Designing a minibinder against a DUF3617 domain-containing protein

The surface this binder covers is broad, greasy and unusually rich in methionine. It belongs to a DUF3617 domain-containing protein from Erythrobacteraceae, and consists of hydrophobic side chains from several strands and helices, together with loops that carry acidic residues.

Target sequence: MRSIIVVGAALGLTLSACSDSSAPESVEDMADAAASMEKPEPGEYETTTELITFEVPGMGEQEAQMVRGMMEAGMTQATKYCLTEEEAEKGFEEAIREMQSGESKDDCTFERFDVSGNTIDSQMKCDDGAGNVGNIAMTGTVSPTTSDMTMEFDQTSEDIPGGSMKMKVNMKSRKIGECS

Starting binder, 70 residues in three helices: SKDLELFREILEEIMEKSKGTPFENFVKIFKETVEKFEEEHKDDPDNKVLKYFKILYRILKIILIFSKMQ

Computed backbone of the complex, before any changes:
């Protein structure tokens, strides 16, 4: 079987080695892929945020409820903002570059960065070399006037009670008009 | 005292970064909650819950970066 497939066009494929790699080769490759997406329209947007999960197993029950309540109260409101032409032109490219910039203490690497049509499916690992490791999954859809993104954070650290923290947030935006 | 000053600088940084984003009010509430917690526990400077707030800072920065992708 494998010798018949030697032609490199063997699409009957081993498991996952041929067609499902989403790992990016460089920051520039990721930025280029992000730049190929349709940019958002400038205008006034309304964003709705939902805290889906917040798990802090090493925190006392009353402190955990206080922090969760604070986060839910701060996140559940619809808010409006103006996306300027300058901001819209940047698209996702600037966000990718900022996450990889030297201003962050973390060494962040995308383990998966799959941008296909209107869909984003990515996973990033950030490690500060001091026992603090974050896994961030970002999945969702975008169009020139809408977005629906889910971000999932799985943080581990020897510096926190219980050794871990998990958080999942959904953010939805839609254009509702023109700025001012 | 030194650690407290550094953490307050971090809180001011995320306040500035949050302006004009959907998370401005949340960051304000977060900052006020952390400052109240610090005052209530100033006799326990190694309180482990304060270390959770520092990890939440990383999460907030990432959320703020992506909040402008809309």

Every structure and outcome described here comes from prediction, and none has been measured. Each round makes one or two replacements in the template, meaning the best design so far, and is judged against it. Replacements are always in the binder.

At the start, helix 3 supplies most of the interface, running from Y52, against the target's M59 and I160, to F66, against the target's M99 and M151. Helix 2 adds F26 and F30, which lie on the target helix bearing M70 and M71.

Round 1 combines I59A and F66V, both in helix 3, and the pair is predicted to be beneficial. Isoleucine 59 touches the target's F153, Q155 and M167, whereas alanine keeps only F153. At 66, phenylalanine reaches the target's A95, M99, M138 and M151, while valine settles against M149 and M151. Smaller side chains may let the helix sit more comfortably on the strands, although this round cannot divide the credit. Both replacements enter the template.

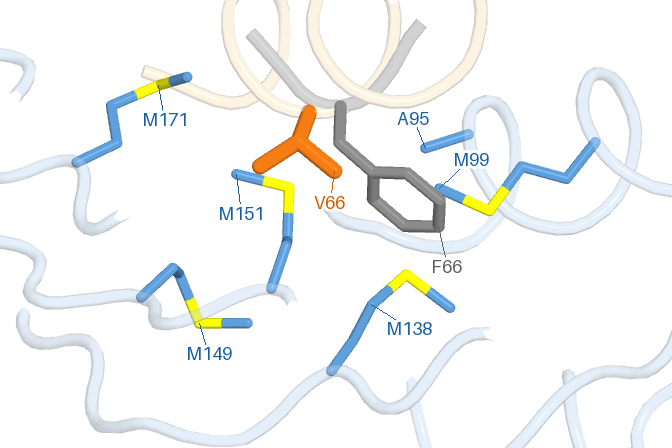
F66V is shown with the old side chain in gray, the new one in orange and target residues, including M99, M149 and M151, in blue. Dashes in these pictures mark polar contacts in a single prediction; the description keeps to bonds found in a majority of the models.

Round 2 tries Y52F in helix 3, which gives a poorer predicted binder. The tyrosine lies among the target's V56, M59 and I160 and hydrogen bonds to the backbone of P57 and S164. Phenylalanine picks up the target's F54, P161 and M165 but makes neither bond. Apparently the extra packing from this slightly smaller, wholly nonpolar side chain does not repay what is lost, and the template keeps tyrosine.

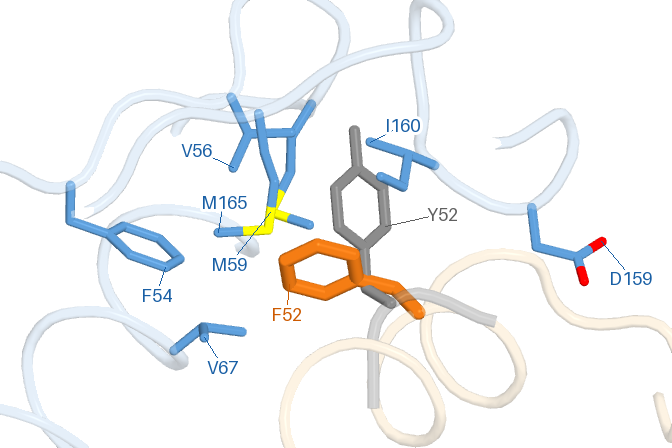
Y52F is shown among the target's F54, V56, M59, I160 and M165.

In round 3, A59I is predicted to be deleterious. The restored isoleucine regains the target's Q155 and M167, but two turns away the binder's Y52 loses both hydrogen bonds to the target backbone. This reversal isolates half of round 1 and shows that alanine is preferred to isoleucine here. One reading is that a side chain branched so close to the backbone disturbs the seating of the helix. Alanine stays.

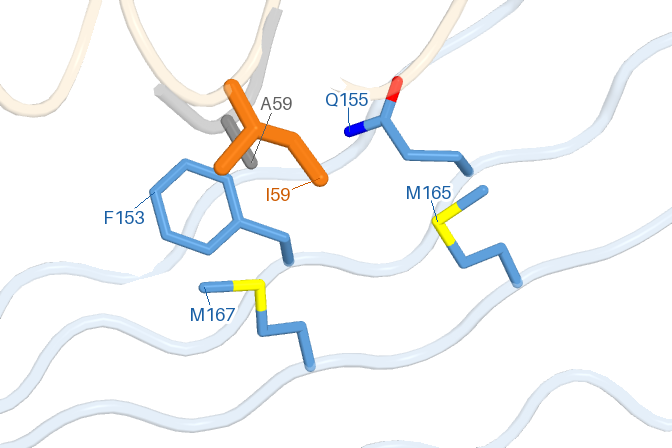
A59I is shown beside the target's F153, Q155, M165 and M167.

Round 4 pairs R58I with A59I in helix 3, and the result is predicted to be severely damaging. In the template, R58 forms a salt bridge with the target's D106, rests against C126, and hydrogen bonds to Q155 and the backbone of N132. The variant cannot be placed reliably on the target, so there are no new contacts to read. Since A59I alone costs less, losing the arginine's polar network probably adds to the harm, though R58I is not tested by itself. Neither replacement is kept.

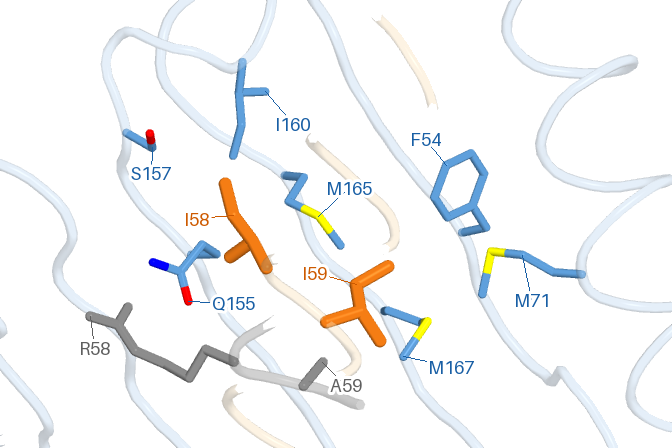
R58I and A59I are shown with target residues including Q155, S157, I160, M165 and M167.

Round 5 makes E13S in helix 1 and is predicted to be neutral. The glutamate sits near the like charge of the target's E103, while serine only grazes that residue. Removing a repulsion might be expected to help, but this one may be too well screened by solvent to matter. The template is unchanged.

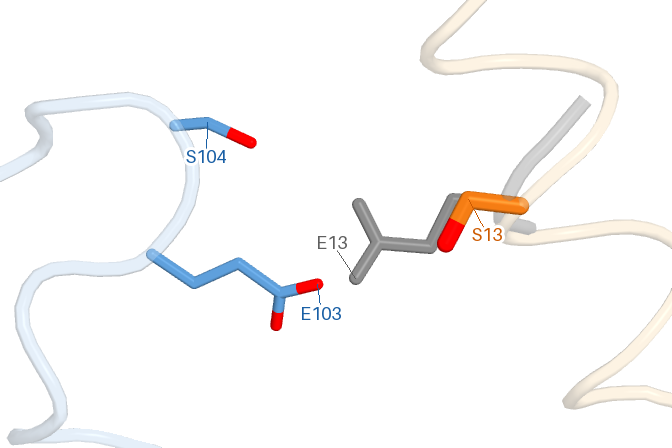
E13S is shown near the target's E103 and S104.

Round 6 puts G20D in the loop between helices 1 and 2, and it is predicted to stabilize the complex greatly. Glycine makes only glancing contact with the target's Y81, whereas the new residue forms a backbone hydrogen bond with the target's Q77. The pose shifts too: the binder's L4 and F7 now meet the target's E63, and F7 also reaches V67, while the salt bridge from binder K17 to target E103 is lost. The gain may therefore come from a less flexible loop and a better engaged helix 1, more than from the added charge. D20 joins the template.

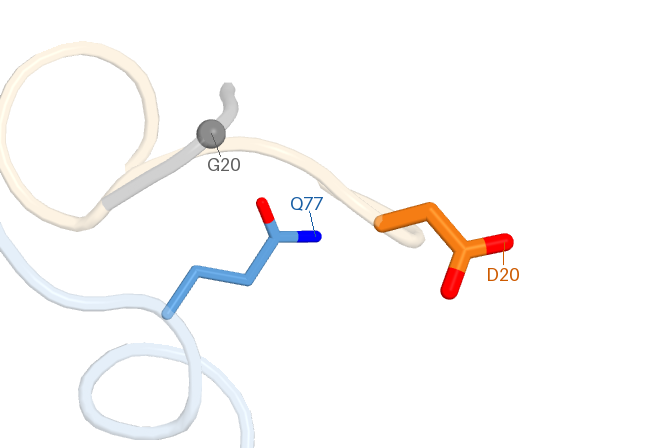
G20D is shown beside the target's Q77, with the old binder laid onto the new pose.

In round 7, K51Q in helix 3 is predicted to be tolerated, with no net gain. Lysine forms a salt bridge with the target's D159; glutamine still leans on D159 and hydrogen bonds to N132 instead. Elsewhere the binder's K54 pairs with the target's D128, while the bond from binder D20 to target Q77 disappears. These exchanges seem to cancel, and lysine is retained.

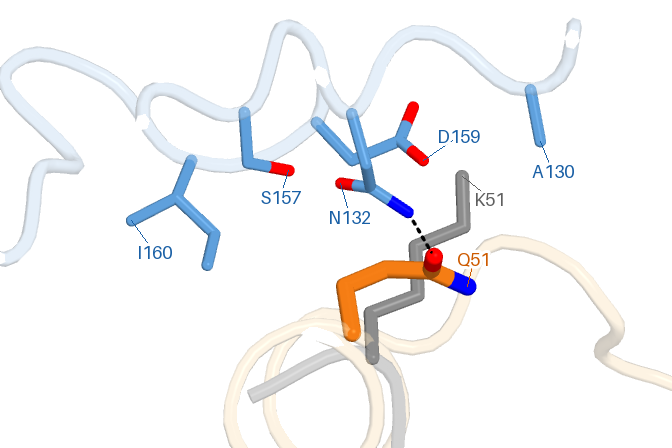
K51Q is shown with the target's N132, S157, D159 and I160.

Round 8 tests Y57E, also in helix 3, and predicted binding stays about the same. The tyrosine scarcely reaches the target's E103, and glutamate finds no lasting partner. Such a large chemical change with so little effect suggests a position outside the working interface. It is not carried forward.

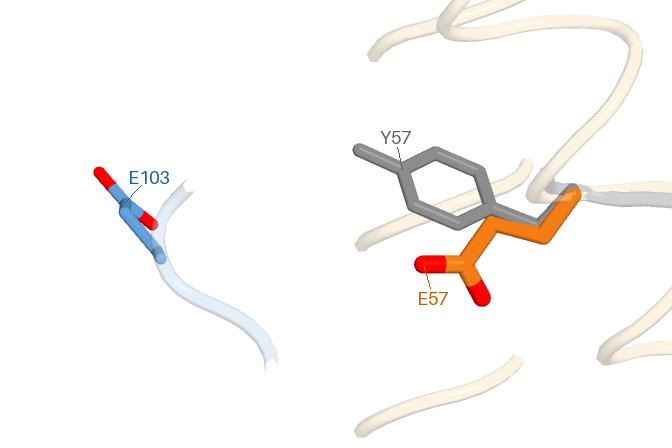
Y57E is shown near the target's E103.

Round 9 makes Y52W, which is predicted to be advantageous. In the current template, the tyrosine rests on the target's M59 and I160 and no longer has its earlier hydrogen bonds. Tryptophan keeps both partners and adds F54, V67, P161 and M165, although the binder's K51 loses its salt bridge to the target's D159. Phenylalanine reaches many of the same residues in round 2 without benefit, so the breadth of the indole, which extends to the target's V67, may be what counts, with the caveat that the templates differ. W52 is adopted.

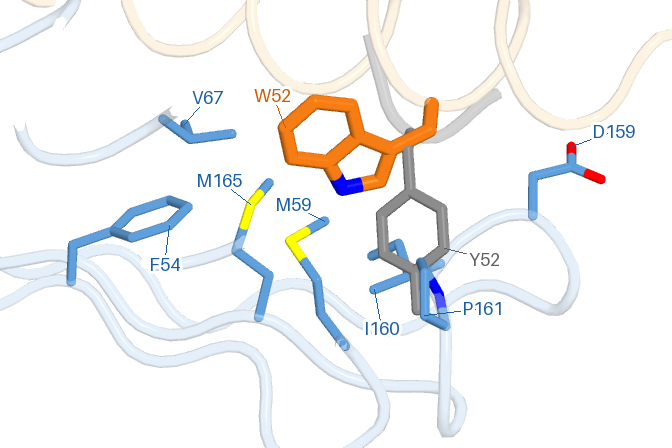
Y52W is shown among the target's F54, M59, V67, I160, P161 and M165.

With I14Y in helix 1, round 10 yields a far poorer predicted binder. Both side chains touch the target's M70, but with tyrosine the binder's D20 and F23 lose their backbone hydrogen bonds to the target's Q77, and binder L56 comes off target M71. The long, rigid ring plausibly acts as a wedge, holding one contact while displacing others. The template keeps isoleucine.

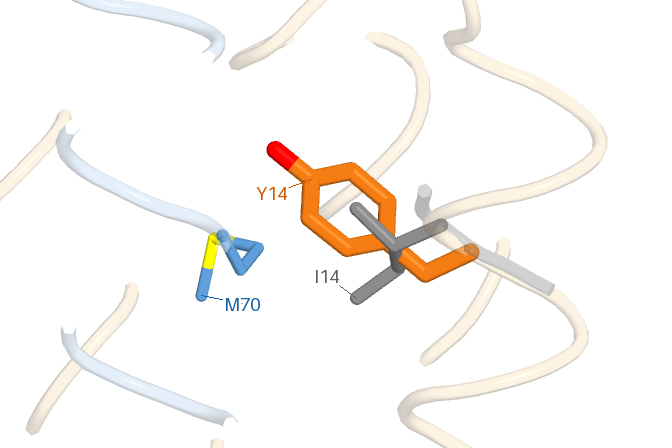
I14Y is shown against the target's M70.

Round 11 tries A59F, and the effect is predicted to be neutral. Alanine touches only the target's F153, while phenylalanine adds Q155, M165 and M167. There is evidently room for bulk in this template, which suggests that isoleucine's trouble lies in its branched shape more than its size. The extra packing brings no clear return, so alanine remains.

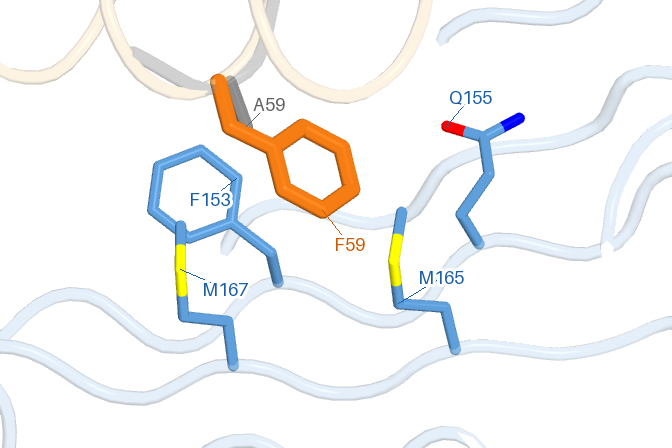
A59F is shown beside the target's F153, Q155, M165 and M167.

In round 12, K68M at the end of helix 3 is predicted to neither stabilize nor destabilize the complex. Lysine and methionine both lie against the target's Y81. A long, flexible chain seems to serve that ring with or without a charge, and the template stays as it is.

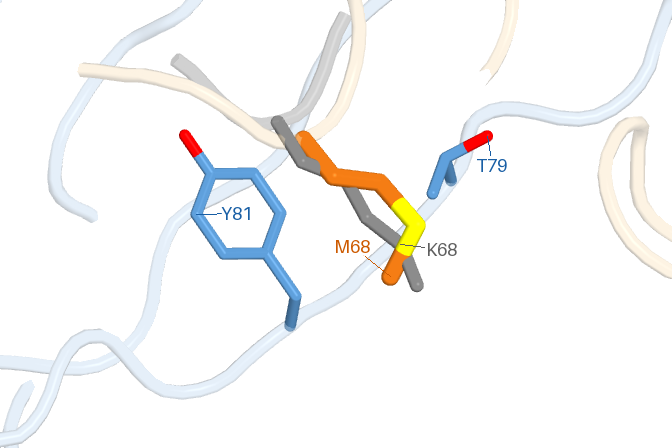
K68M is shown with the target's T79 and Y81.

Round 13 introduces M69A in the binder's tail, a replacement predicted to be tolerated. Methionine nestles against the target's F92 and A95, whereas alanine only brushes them and Y81. That packing appears to be worth little, perhaps because a chain end is mobile. With nothing gained, methionine is kept.

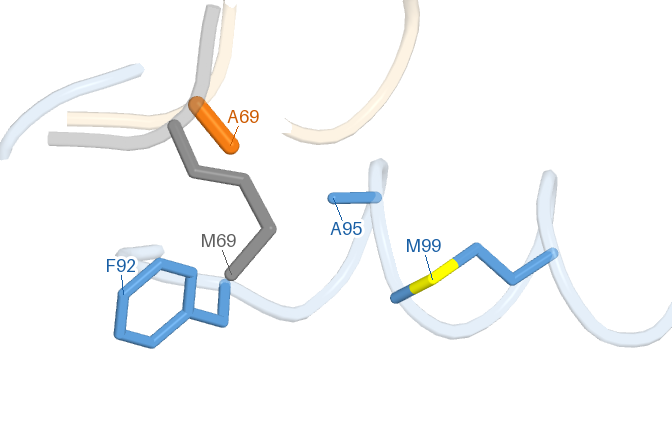
M69A is shown near the target's F92, A95 and M99.

Round 14 makes L4I near the start of helix 1 and gives an equivalent predicted binder. Leucine rests on the target's E63 and isoleucine hardly does, while the binder's R8 gains a hydrogen bond to the target's Q62. These look like minor adjustments at the rim, and leucine stays.

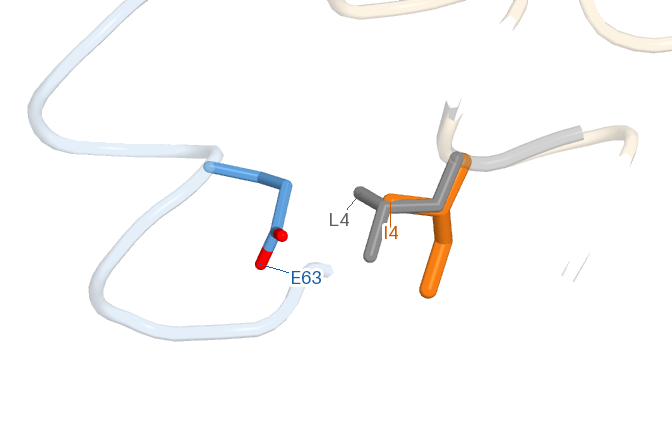
L4I is shown beside the target's E63.

In round 15, I62A in helix 3 is predicted to be neutral. Isoleucine spans the target's M99 and F153, and alanine retains only F153. Trimming a hydrophobic interface residue often has a cost, and the contacts do not explain why none appears here. The replacement is not adopted.

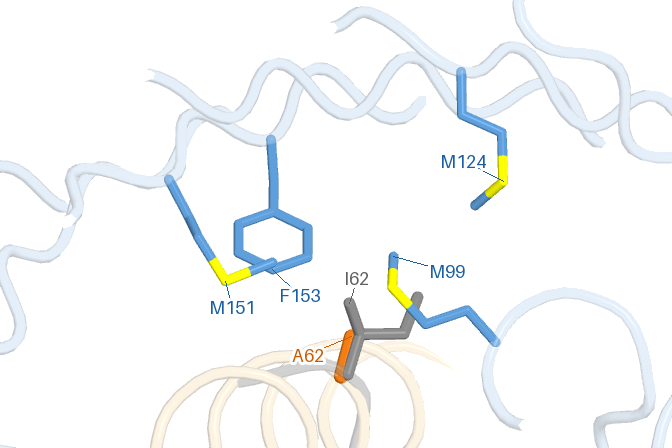
I62A is shown among the target's M99, M124, M151 and F153.

Round 16 places P22S in the loop after helix 1, where it is predicted to be tolerated without benefit. Proline and serine alike only skim the target's G74, Q77 and A78, so the loop does not seem to depend on the proline ring. The template keeps proline.

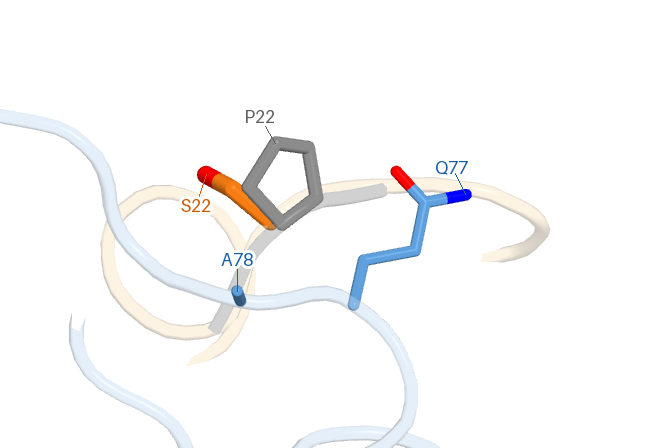
P22S is shown near the target's Q77 and A78.

The best design overall is the one from round 9, carrying G20D, Y52W, I59A and F66V. It is a far better predicted binder than the start, and its interface is modelled with confidence.

Final sequence: SKDLELFREILEEIMEKSKDTPFENFVKIFKETVEKFEEEHKDDPDNKVLKWFKILYRALKIILIVSKMQ

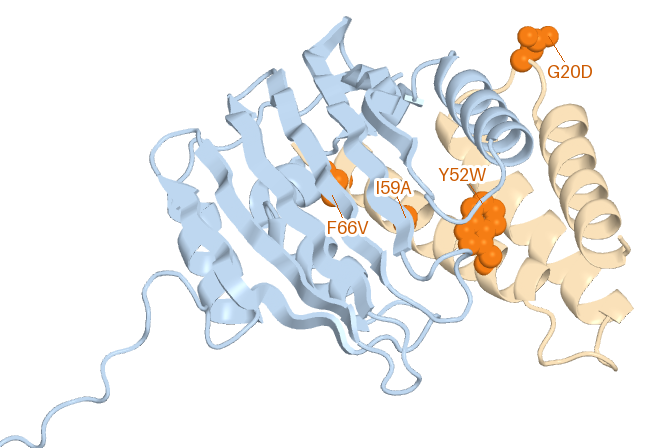
The whole final complex is shown with the target in pale blue, the binder in pale orange and the side chains that differ from the start as orange spheres.

Against this target, the predictions favor a hydrophobic face on helix 3 with bulk in the appropriate place. Binder position 52 does best with tryptophan, which spans the target's F54, M59, V67, I160 and M165. Over the target's F153, position 59 takes alanine or phenylalanine but disfavors isoleucine. Valine at 66 lies on the target's strand methionines, though its own contribution is never isolated. Arginine at 58, which pairs with the target's D106 and D128 in the final model, appears worth preserving.

Outside helix 3, the predictions favor aspartate over glycine at 20, with the binder's backbone bonded to the target's Q77 and helix 1 lying along the target from E63 to M70. Position 14 does better with a compact aliphatic side chain than with a tyrosine ring. The replacements tried at 4, 13, 22, 51, 57, 62, 68 and 69 change little. The choices to avoid are tyrosine at 14, phenylalanine at 52 and isoleucine at 59, especially together with isoleucine at 58, and added contacts alone are no assurance of better predicted binding.